User: The target is a bacterial ribonuclease P protein component: MKGFRLEKRRILGGRNEFNEIFNHGRRVSSKHFLLLTQKAEESKFAFTVSRKIGGAVRRNFAKRRLREILRLNQERLPEKIHIILQAKPGFERTNFELLSEEFVVLLKKIKPIN

The starting antibody Fv is: VH: QVQLQESGPGLVKPSETLSLTCTVSGGSISDSVYSWGWIRQPPGKGLEWIGSITSSGRTNYNPSLKSRVTISVDTSKNQFSLKMNSMTAADTAVYYCARGTYDVPPDGSGAFAPLLDYWGQGTLVTVSS VL: QSALTQPPSVSGAPGQRVAISCTGSSANDWDDYAVHWYQQLPRTAPKLLIYGDNKRASGVPDRFSGSQSGTSASLVITGLQPEDEADYFCQSDEDSGTYPVFGTGTKVTVL

Backbone model:
Amino acid sequence: MKGFRLEKRRILGGRNEFNEIFNHGRRVSSKHFLLLTQKAEESKFAFTVSRKIGGAVRRNFAKRRLREILRLNQERLPEKIHIILQAKPGFERTNFELLSEEFVVLLKKIKPIN
Amino acid sequence: QVQLQESGPGLVKPSETLSLTCTVSGGSISDSVYSWGWIRQPPGKGLEWIGSITSSGRTNYNPSLKSRVTISVDTSKNQFSLKMNSMTAADTAVYYCARGTYDVPPDGSGAFAPLLDYWGQGTLVTVSS
Amino acid sequence: QSALTQPPSVSGAPGQRVAISCTGSSANDWDDYAVHWYQQLPRTAPKLLIYGDNKRASGVPDRFSGSQSGTSASLVITGLQPEDEADYFCQSDEDSGTYPVFGTGTKVTVL
Repeated sequence: MKGFRLEKRRILGGRNEFNEIFNHGRRVSSKHFLLLTQKAEESKFAFTVSRKIGGAVRRNFAKRRLREILRLNQERLPEKIHIILQAKPGFERTNFELLSEEFVVLLKKIKPIN
Repeated sequence: QVQLQESGPGLVKPSETLSLTCTVSGGSISDSVYSWGWIRQPPGKGLEWIGSITSSGRTNYNPSLKSRVTISVDTSKNQFSLKMNSMTAADTAVYYCARGTYDVPPDGSGAFAPLLDYWGQGTLVTVSS
Repeated sequence: QSALTQPPSVSGAPGQRVAISCTGSSANDWDDYAVHWYQQLPRTAPKLLIYGDNKRASGVPDRFSGSQSGTSASLVITGLQPEDEADYFCQSDEDSGTYPVFGTGTKVTVL
């Protein structure tokens, strides 16, 4: 477990970091994911959930699944990158294995050079 | 307080290029939290987003206008500009510049639609022979 | 690119309640993004009124409120005042939050 856990210092925070990525980052999407990326000096991540996924329990569940999916695929990520990963509506009702496969396909849309 | 002011010619001939500039005061166009947009409104009609630019030069354009629109930024003058080619009478409108941002909490659980919190007063552009 | 649908006009007497609907794509019950509202007084630029569905911009009176349910959003004005006579536009986004998309606009008339 320890080698796959996301360190707290690798978590994006603050309105300014989010707006930077929303304004300047690249967007790619699939049925259940929105992925925003921006070249950076270090790797940092944020996990968001569509407000249309109702209820705090469902949103927290979706966030945990997002973190797990990213954690299992850390080796497929570009280095020195800021990433916002959002769960879109329907994510909370979709099988984890299917979401994981969808995410791997989504990552192929990210250009190797940031 | 941030203020935006449009400038440019009020009359453009058909087939010519519209060129407008928005001057930002009371704040910096280089602040990465914001984007800088152009919106138009034909007389008596609704609002149409044209496009936006960030201080790094990244643009987003309305797909229906993209082929004839160029937005640029000059951070040293605290200005951004609109060029729209091949103007026709249908392009007669009040043109606004505006500042955009996202209301996004740190945990990302909020809304992601961009909002336009400050607008210029607008400038009427008439396309007439 | 689709516009958000609003009624062309609503009216009410001073002190009454009016509501303005804003409806997104009819093909989808799920909307990923919030709705913002702008007030445009006669011969002036639009001004941000409500953002994030229900948050009032600075200086906006409590009689203005916003909400979202299902495929639609609503702006409600209670205690209608003569100065509320204006055009009102909802705004959301297209292309996953990339750019704003405006509603068709609603003229509020105070009788």

Where do they meet?

Expert: The heavy chain covers the target's helix around F18, N19, F22, N23 and H24, and reaches strand residues R27, T48 and Q86. The light chain faces L34 and the basic loop bearing R51 and K52. All structures and binding effects here are computed, not measured. Numbering is sequential along each chain; antibody residues are marked heavy or light, and unmarked residues are the target's.

User: How's binding affected by heavy Y102V + light S96R?

Expert: Negatively, the predictions say. In CDR-H3, heavy Y102 lies against F22 and hydrogen-bonds to N19 and R27; in CDR-L3, light S96 touches L34. The mutant has no reliable pose, so neither mutation can be singled out. The starting design remains the incumbent, the best so far.

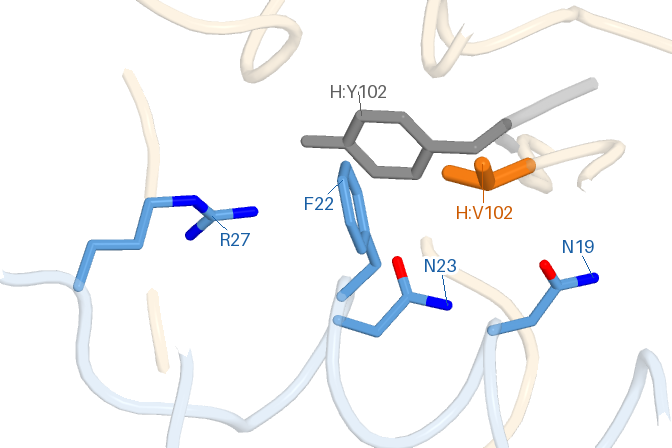
Heavy Y102V near N19, F22 and R27, with the old side chain gray, the new one orange and target residues blue. In every panel, a dashed line is a polar contact in that particular model; the text goes by what most predictions agree on, which may be fewer bonds.

User: What happens to binding with heavy Y34F + light D32W?

Expert: Predicted binding stays about level. Heavy position 34, in CDR-H1, grazes N23 either way. In CDR-L1, light D32 rests on P89, whereas tryptophan only brushes it and nearby residues. Neither is kept.

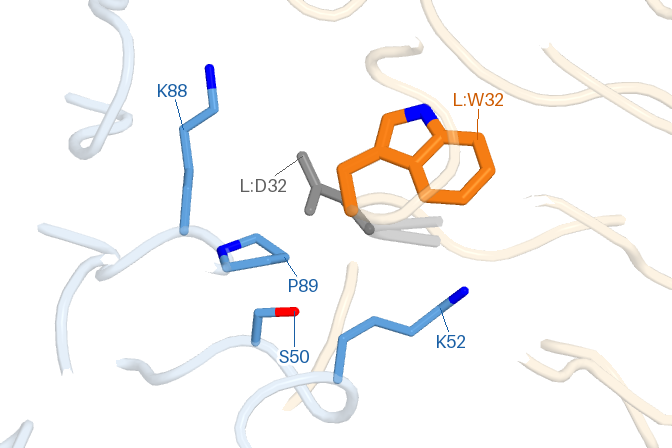
Light D32W near S50, K52, K88 and P89.

User: Verdict on heavy R58L + heavy G108H + light D32R?

Expert: Detrimental, as modelled, with no dependable pose. Heavy R58, in CDR-H2, hydrogen-bonds to the backbone of H24 and G25, which leucine's side chain cannot do. Heavy G108, in CDR-H3, skims F18 and T48, and light D32R puts positive charge near a basic loop. Any could be responsible.

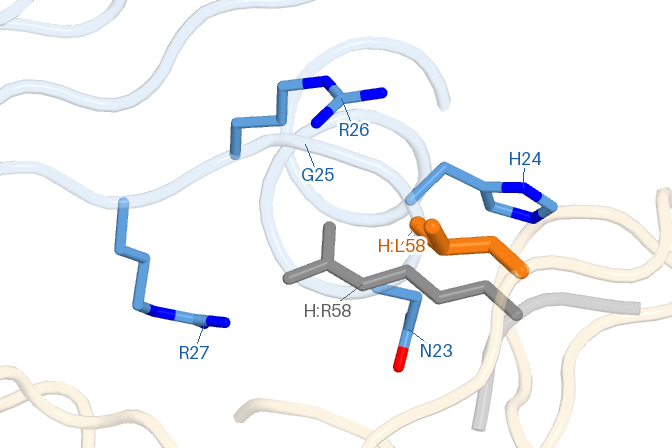
Heavy R58L near H24 and G25.

User: Identify the impact of heavy V33T + G108L + F112W on binding strength.

Expert: Predicted strength increases, making this the incumbent. Heavy T33 keeps valine's contacts with N16, N19 and N23. In CDR-H3, heavy L108 settles against F18 and T48 and makes a backbone hydrogen bond to T48, while heavy W112 adds I84 to phenylalanine's contacts with F22, T48 and Q86. Fuller coverage of this largely hydrophobic patch plausibly helps, though no mutation is isolated.

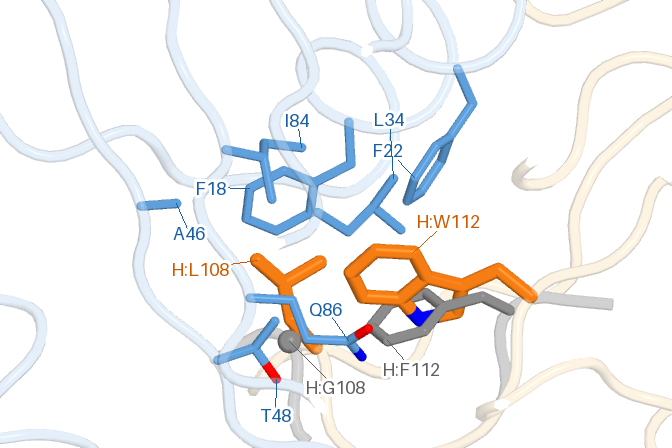
Heavy F112W and G108L near F18, F22, T48 and I84.

User: How's binding affected by heavy S35E + light S96Y + light T98N?

Expert: Very negatively, in the model. In the incumbent, heavy S35 grazes N23, light T98 grazes R27, and light S96 has a backbone hydrogen bond to R27. Larger side chains may not fit, but no trustworthy pose emerges to show it.

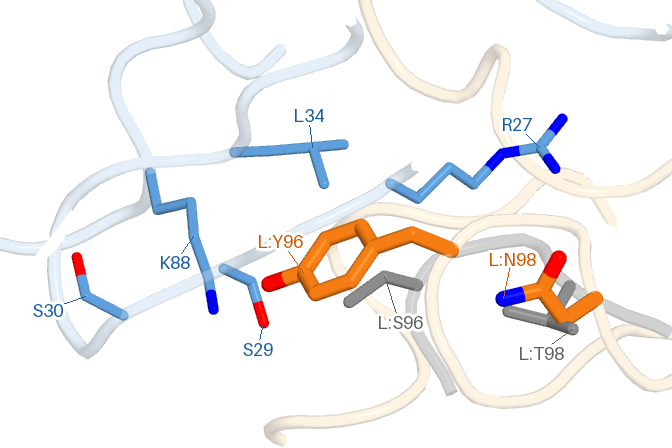
Light S96Y and T98N, laid onto the incumbent's pose, near R27, L34 and K88.

User: What happens to binding with heavy T54V?

Expert: Predicted binding improves, giving a new incumbent. Both side chains sit against N23 and H24 from CDR-H2. Threonine makes no hydrogen bond there in the previous incumbent, so swapping its hydroxyl for a methyl may spare a desolvation cost. Elsewhere, heavy S32 gains a backbone hydrogen bond to N23, and light D29 a salt bridge with K52.

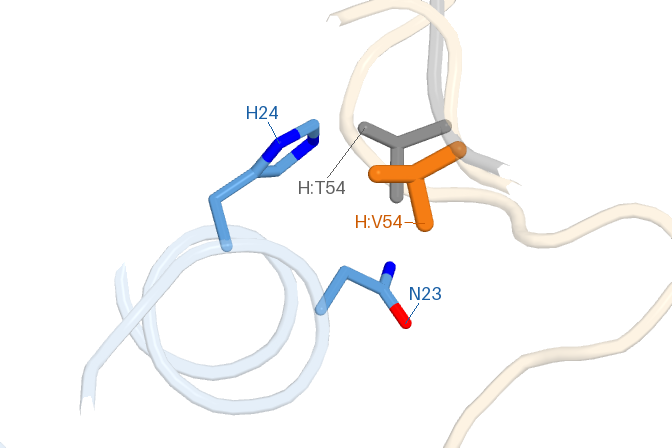
Heavy T54V beside N23 and H24.

User: Verdict on heavy Y34A + T101S + D103A?

Expert: Detrimental, by prediction. In CDR-H3, heavy T101 hydrogen-bonds to N19, but serine barely reaches it; perhaps threonine's methyl positions the hydroxyl. Heavy position 34 still grazes N23, and 103 has no steady contact either way. The salt bridge from light D29 to K52 also goes.

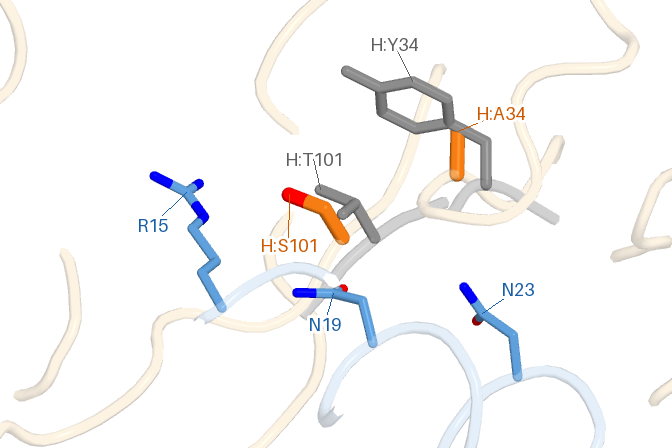
Heavy T101S and Y34A near R15, N19 and N23.

User: Identify the impact of heavy A111S + heavy L115T + light T98S.

Expert: Computed binding strength decreases sharply. Serine loses heavy A111's contact with R51, heavy position 115 stays off the target, and light position 98 still skims R27. Light S96 loses its bond to R27, but other contacts appear, so the size of the drop is unexplained.

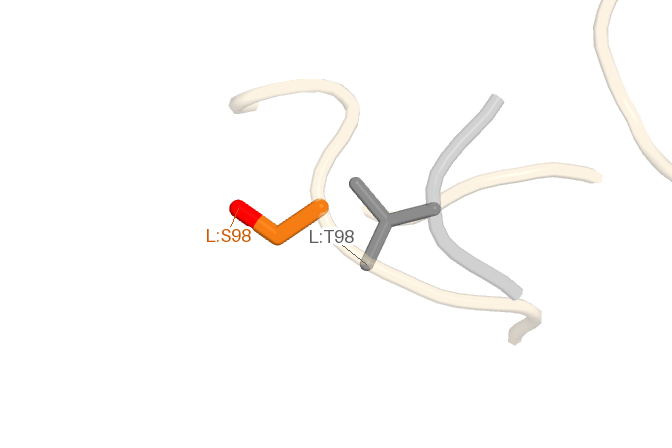
Light T98S, with no target residue close enough to draw.

User: How's binding affected by heavy V104L + light T98K?

Expert: Negatively, as modelled. In CDR-H3, leucine keeps valine's contacts with F18 and F22 and adds R15 and N19, while the lysine only brushes R27. However, heavy S32, S56 and R58 lose hydrogen bonds to N23, H24 and G25 respectively, which may outweigh the gains.

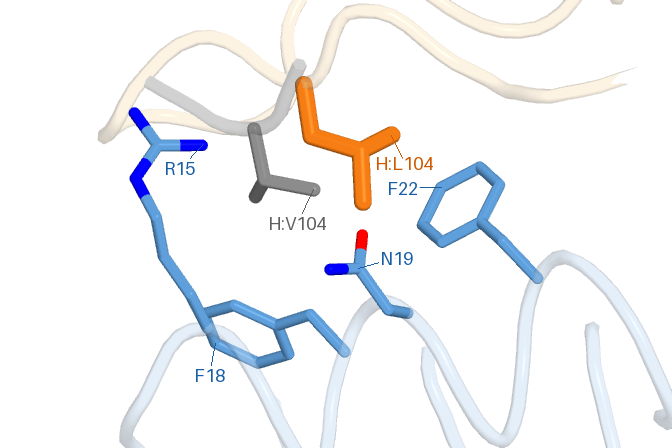
Heavy V104L near R15, F18, N19 and F22.

User: What happens with heavy T101V + heavy V104I + light G97E?

Expert: Predicted binding deteriorates. Heavy V101 lacks the hydroxyl that bonds to N19, a plausible cause. Heavy I104 covers F18, N19 and F22, and light E97, like glycine, hardly touches R27. Contacts with N16, R27 and R51 are lost elsewhere.

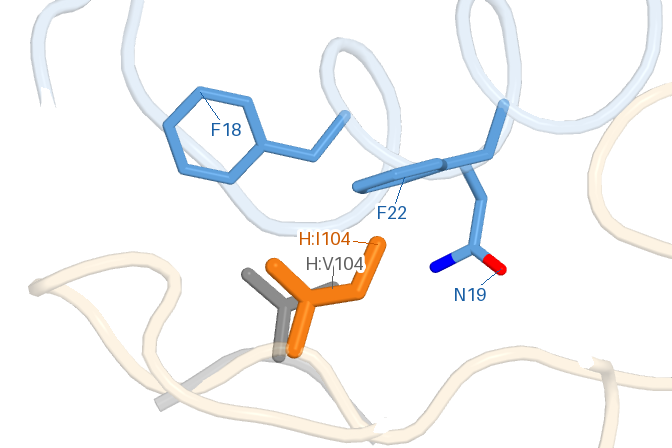
Heavy V104I near F18, N19 and F22.

User: Verdict on heavy S35D + T101F + L108K?

Expert: Strongly detrimental in the predictions, with no credible pose. Phenylalanine cannot keep heavy T101's bond to N19, lysine puts charge where leucine meets F18, and aspartate adds charge near N23. Their separate effects are unknown.

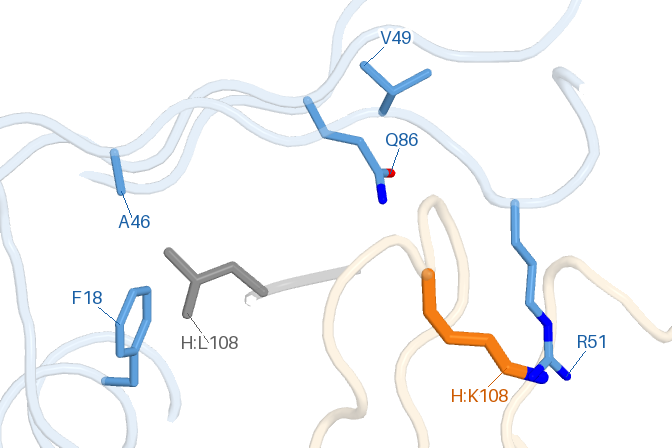
Heavy L108K, laid onto the incumbent's pose, near F18, A46 and R51.

User: Identify the impact of heavy V104I + light S96E.

Expert: Predicted strength increases, and this becomes the incumbent. Heavy I104 contacts F18 and F22 just as valine does. Light E96 keeps the backbone bond to R27, and adds contact with L34 and a salt bridge with K88. That charge pairing is the likelier contributor, though it is not tested alone.

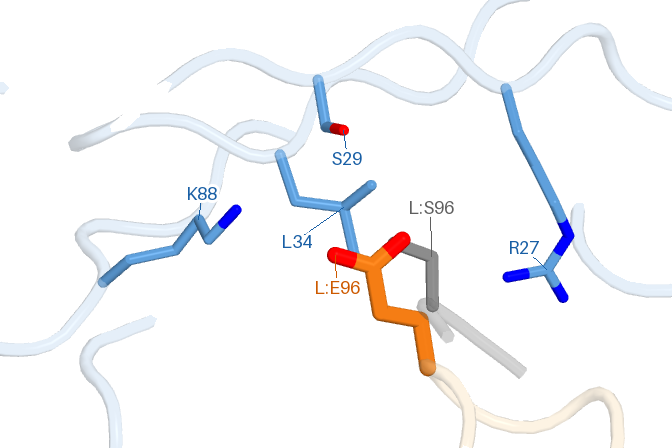
Light S96E near R27, L34 and K88.

User: How's binding affected by heavy S109D + G110S?

Expert: Negatively, by computation. At the CDR-H3 tip, heavy D109 replaces glancing contacts with salt bridges to R59 and K63, while heavy position 110 still grazes R51. The contacts don't explain the decline; losing glycine's flexibility might.

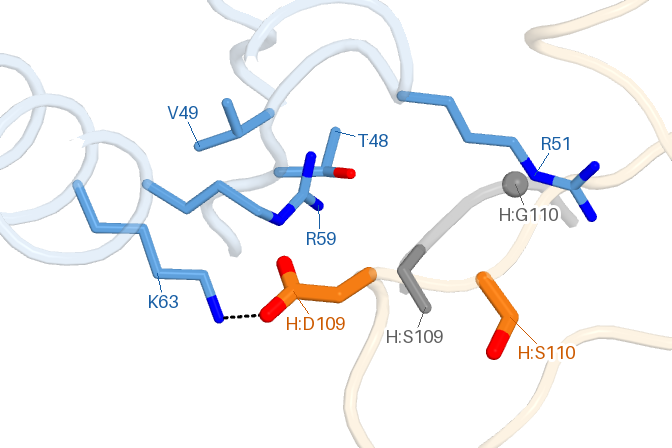
Heavy S109D and G110S near R51, R59 and K63.

User: What happens with heavy Y102S + heavy L108W + light D53N?

Expert: Predicted binding deteriorates greatly. Heavy S102 still hydrogen-bonds to R15 and N19 but leaves F22. Heavy W108 spreads toward L12, E17 and I84, losing the backbone bond to T48. In CDR-L2, neutral light N53 gives up the salt bridge with R51, and light D29 and D31 lose theirs with K52. Tryptophan's wider reach apparently cannot compensate.

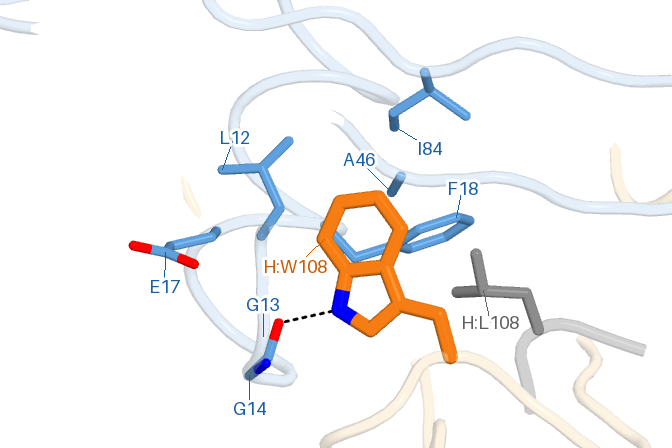
Heavy L108W near L12, E17, F18 and I84.

User: Verdict on heavy S32G + Y34H + Y102F?

Expert: Strongly detrimental, as modelled. In CDR-H1, glycine drops heavy S32's hydrogen bonds to E20 and N23. Heavy H34 merely brushes N23. Heavy F102 still meets F22, but both it and heavy T101 lose bonds to R15. A thinner polar network along the helix may be the cause.

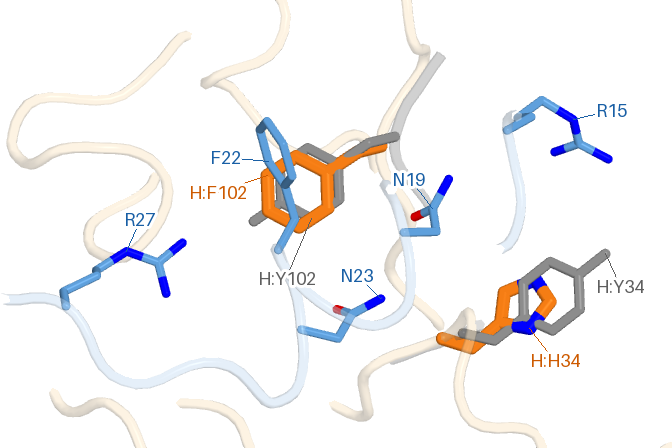
Heavy Y102F and Y34H near R15, N19, F22 and N23.

User: Identify the impact of heavy S109L + heavy G110L + light Y33V.

Expert: Computed strength falls steeply. Heavy L109 only skims F22 and T48, while heavy L110 moves from near R51 onto L34, T48 and Q86, and heavy W112 loses T48, suggesting a rearranged loop. In CDR-L1, valine loses light Y33's backbone bond to R51.

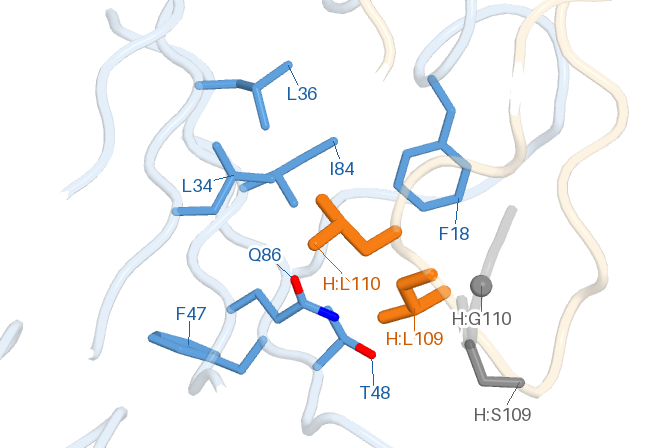
Heavy G110L and S109L, with the incumbent laid onto the new pose, near L34, T48 and Q86.

User: How's binding affected by heavy R58K + heavy G110Y + light T98N?

Expert: Negatively, in the model. Heavy K58 still touches H24 but loses arginine's hydrogen bonds to the backbone of N23, H24 and G25, suggesting that charge alone is insufficient. Heavy Y110 gains contact with R51, and light N98 rests on R27 as threonine does.

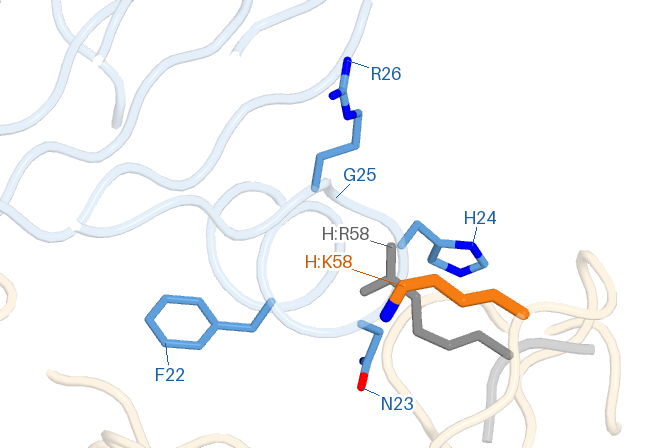
Heavy R58K near N23, H24 and G25.

User: Which design comes out best overall?

Expert: The one carrying heavy V33T + T54V + V104I + G108L + F112W and light S96E. It is predicted to bind far better than the start, with moderate confidence in the interface.

Its sequence is: VH: QVQLQESGPGLVKPSETLSLTCTVSGGSISDSTYSWGWIRQPPGKGLEWIGSIVSSGRTNYNPSLKSRVTISVDTSKNQFSLKMNSMTAADTAVYYCARGTYDIPPDLSGAWAPLLDYWGQGTLVTVSS VL: QSALTQPPSVSGAPGQRVAISCTGSSANDWDDYAVHWYQQLPRTAPKLLIYGDNKRASGVPDRFSGSQSGTSASLVITGLQPEDEADYFCQSDEDEGTYPVFGTGTKVTVL

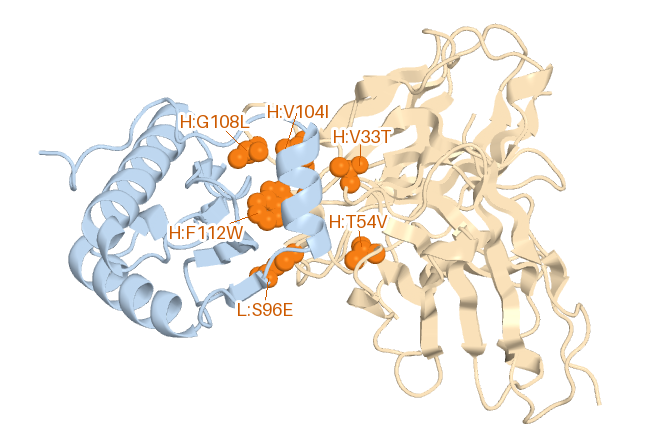
The final complex, target pale blue and binder pale orange, with side chains that differ from the start as orange spheres.

User: What does this target want from a binder?

Expert: The predictions favor hydrophobic side chains over F18, F22, T48 and I84, supplied by heavy I104, L108 and W112 alongside Y102, and a small nonpolar heavy V54 against N23 and H24. They favor hydrogen bonding along the helix, from hydroxyls at heavy S32, S56 and T101 and the guanidinium of heavy R58. They also favor acids facing the basic loops: light D29 and D31 at K52, light D53 at R51, and light E96 at K88.

They disfavor mutants that replace heavy R58, T101, Y102 or G110, put an acid at heavy position 35, or put lysine or tryptophan at heavy position 108. Those changes all come in combinations, so individual blame is uncertain. Extra contacts, even salt bridges, do not guarantee better predicted binding.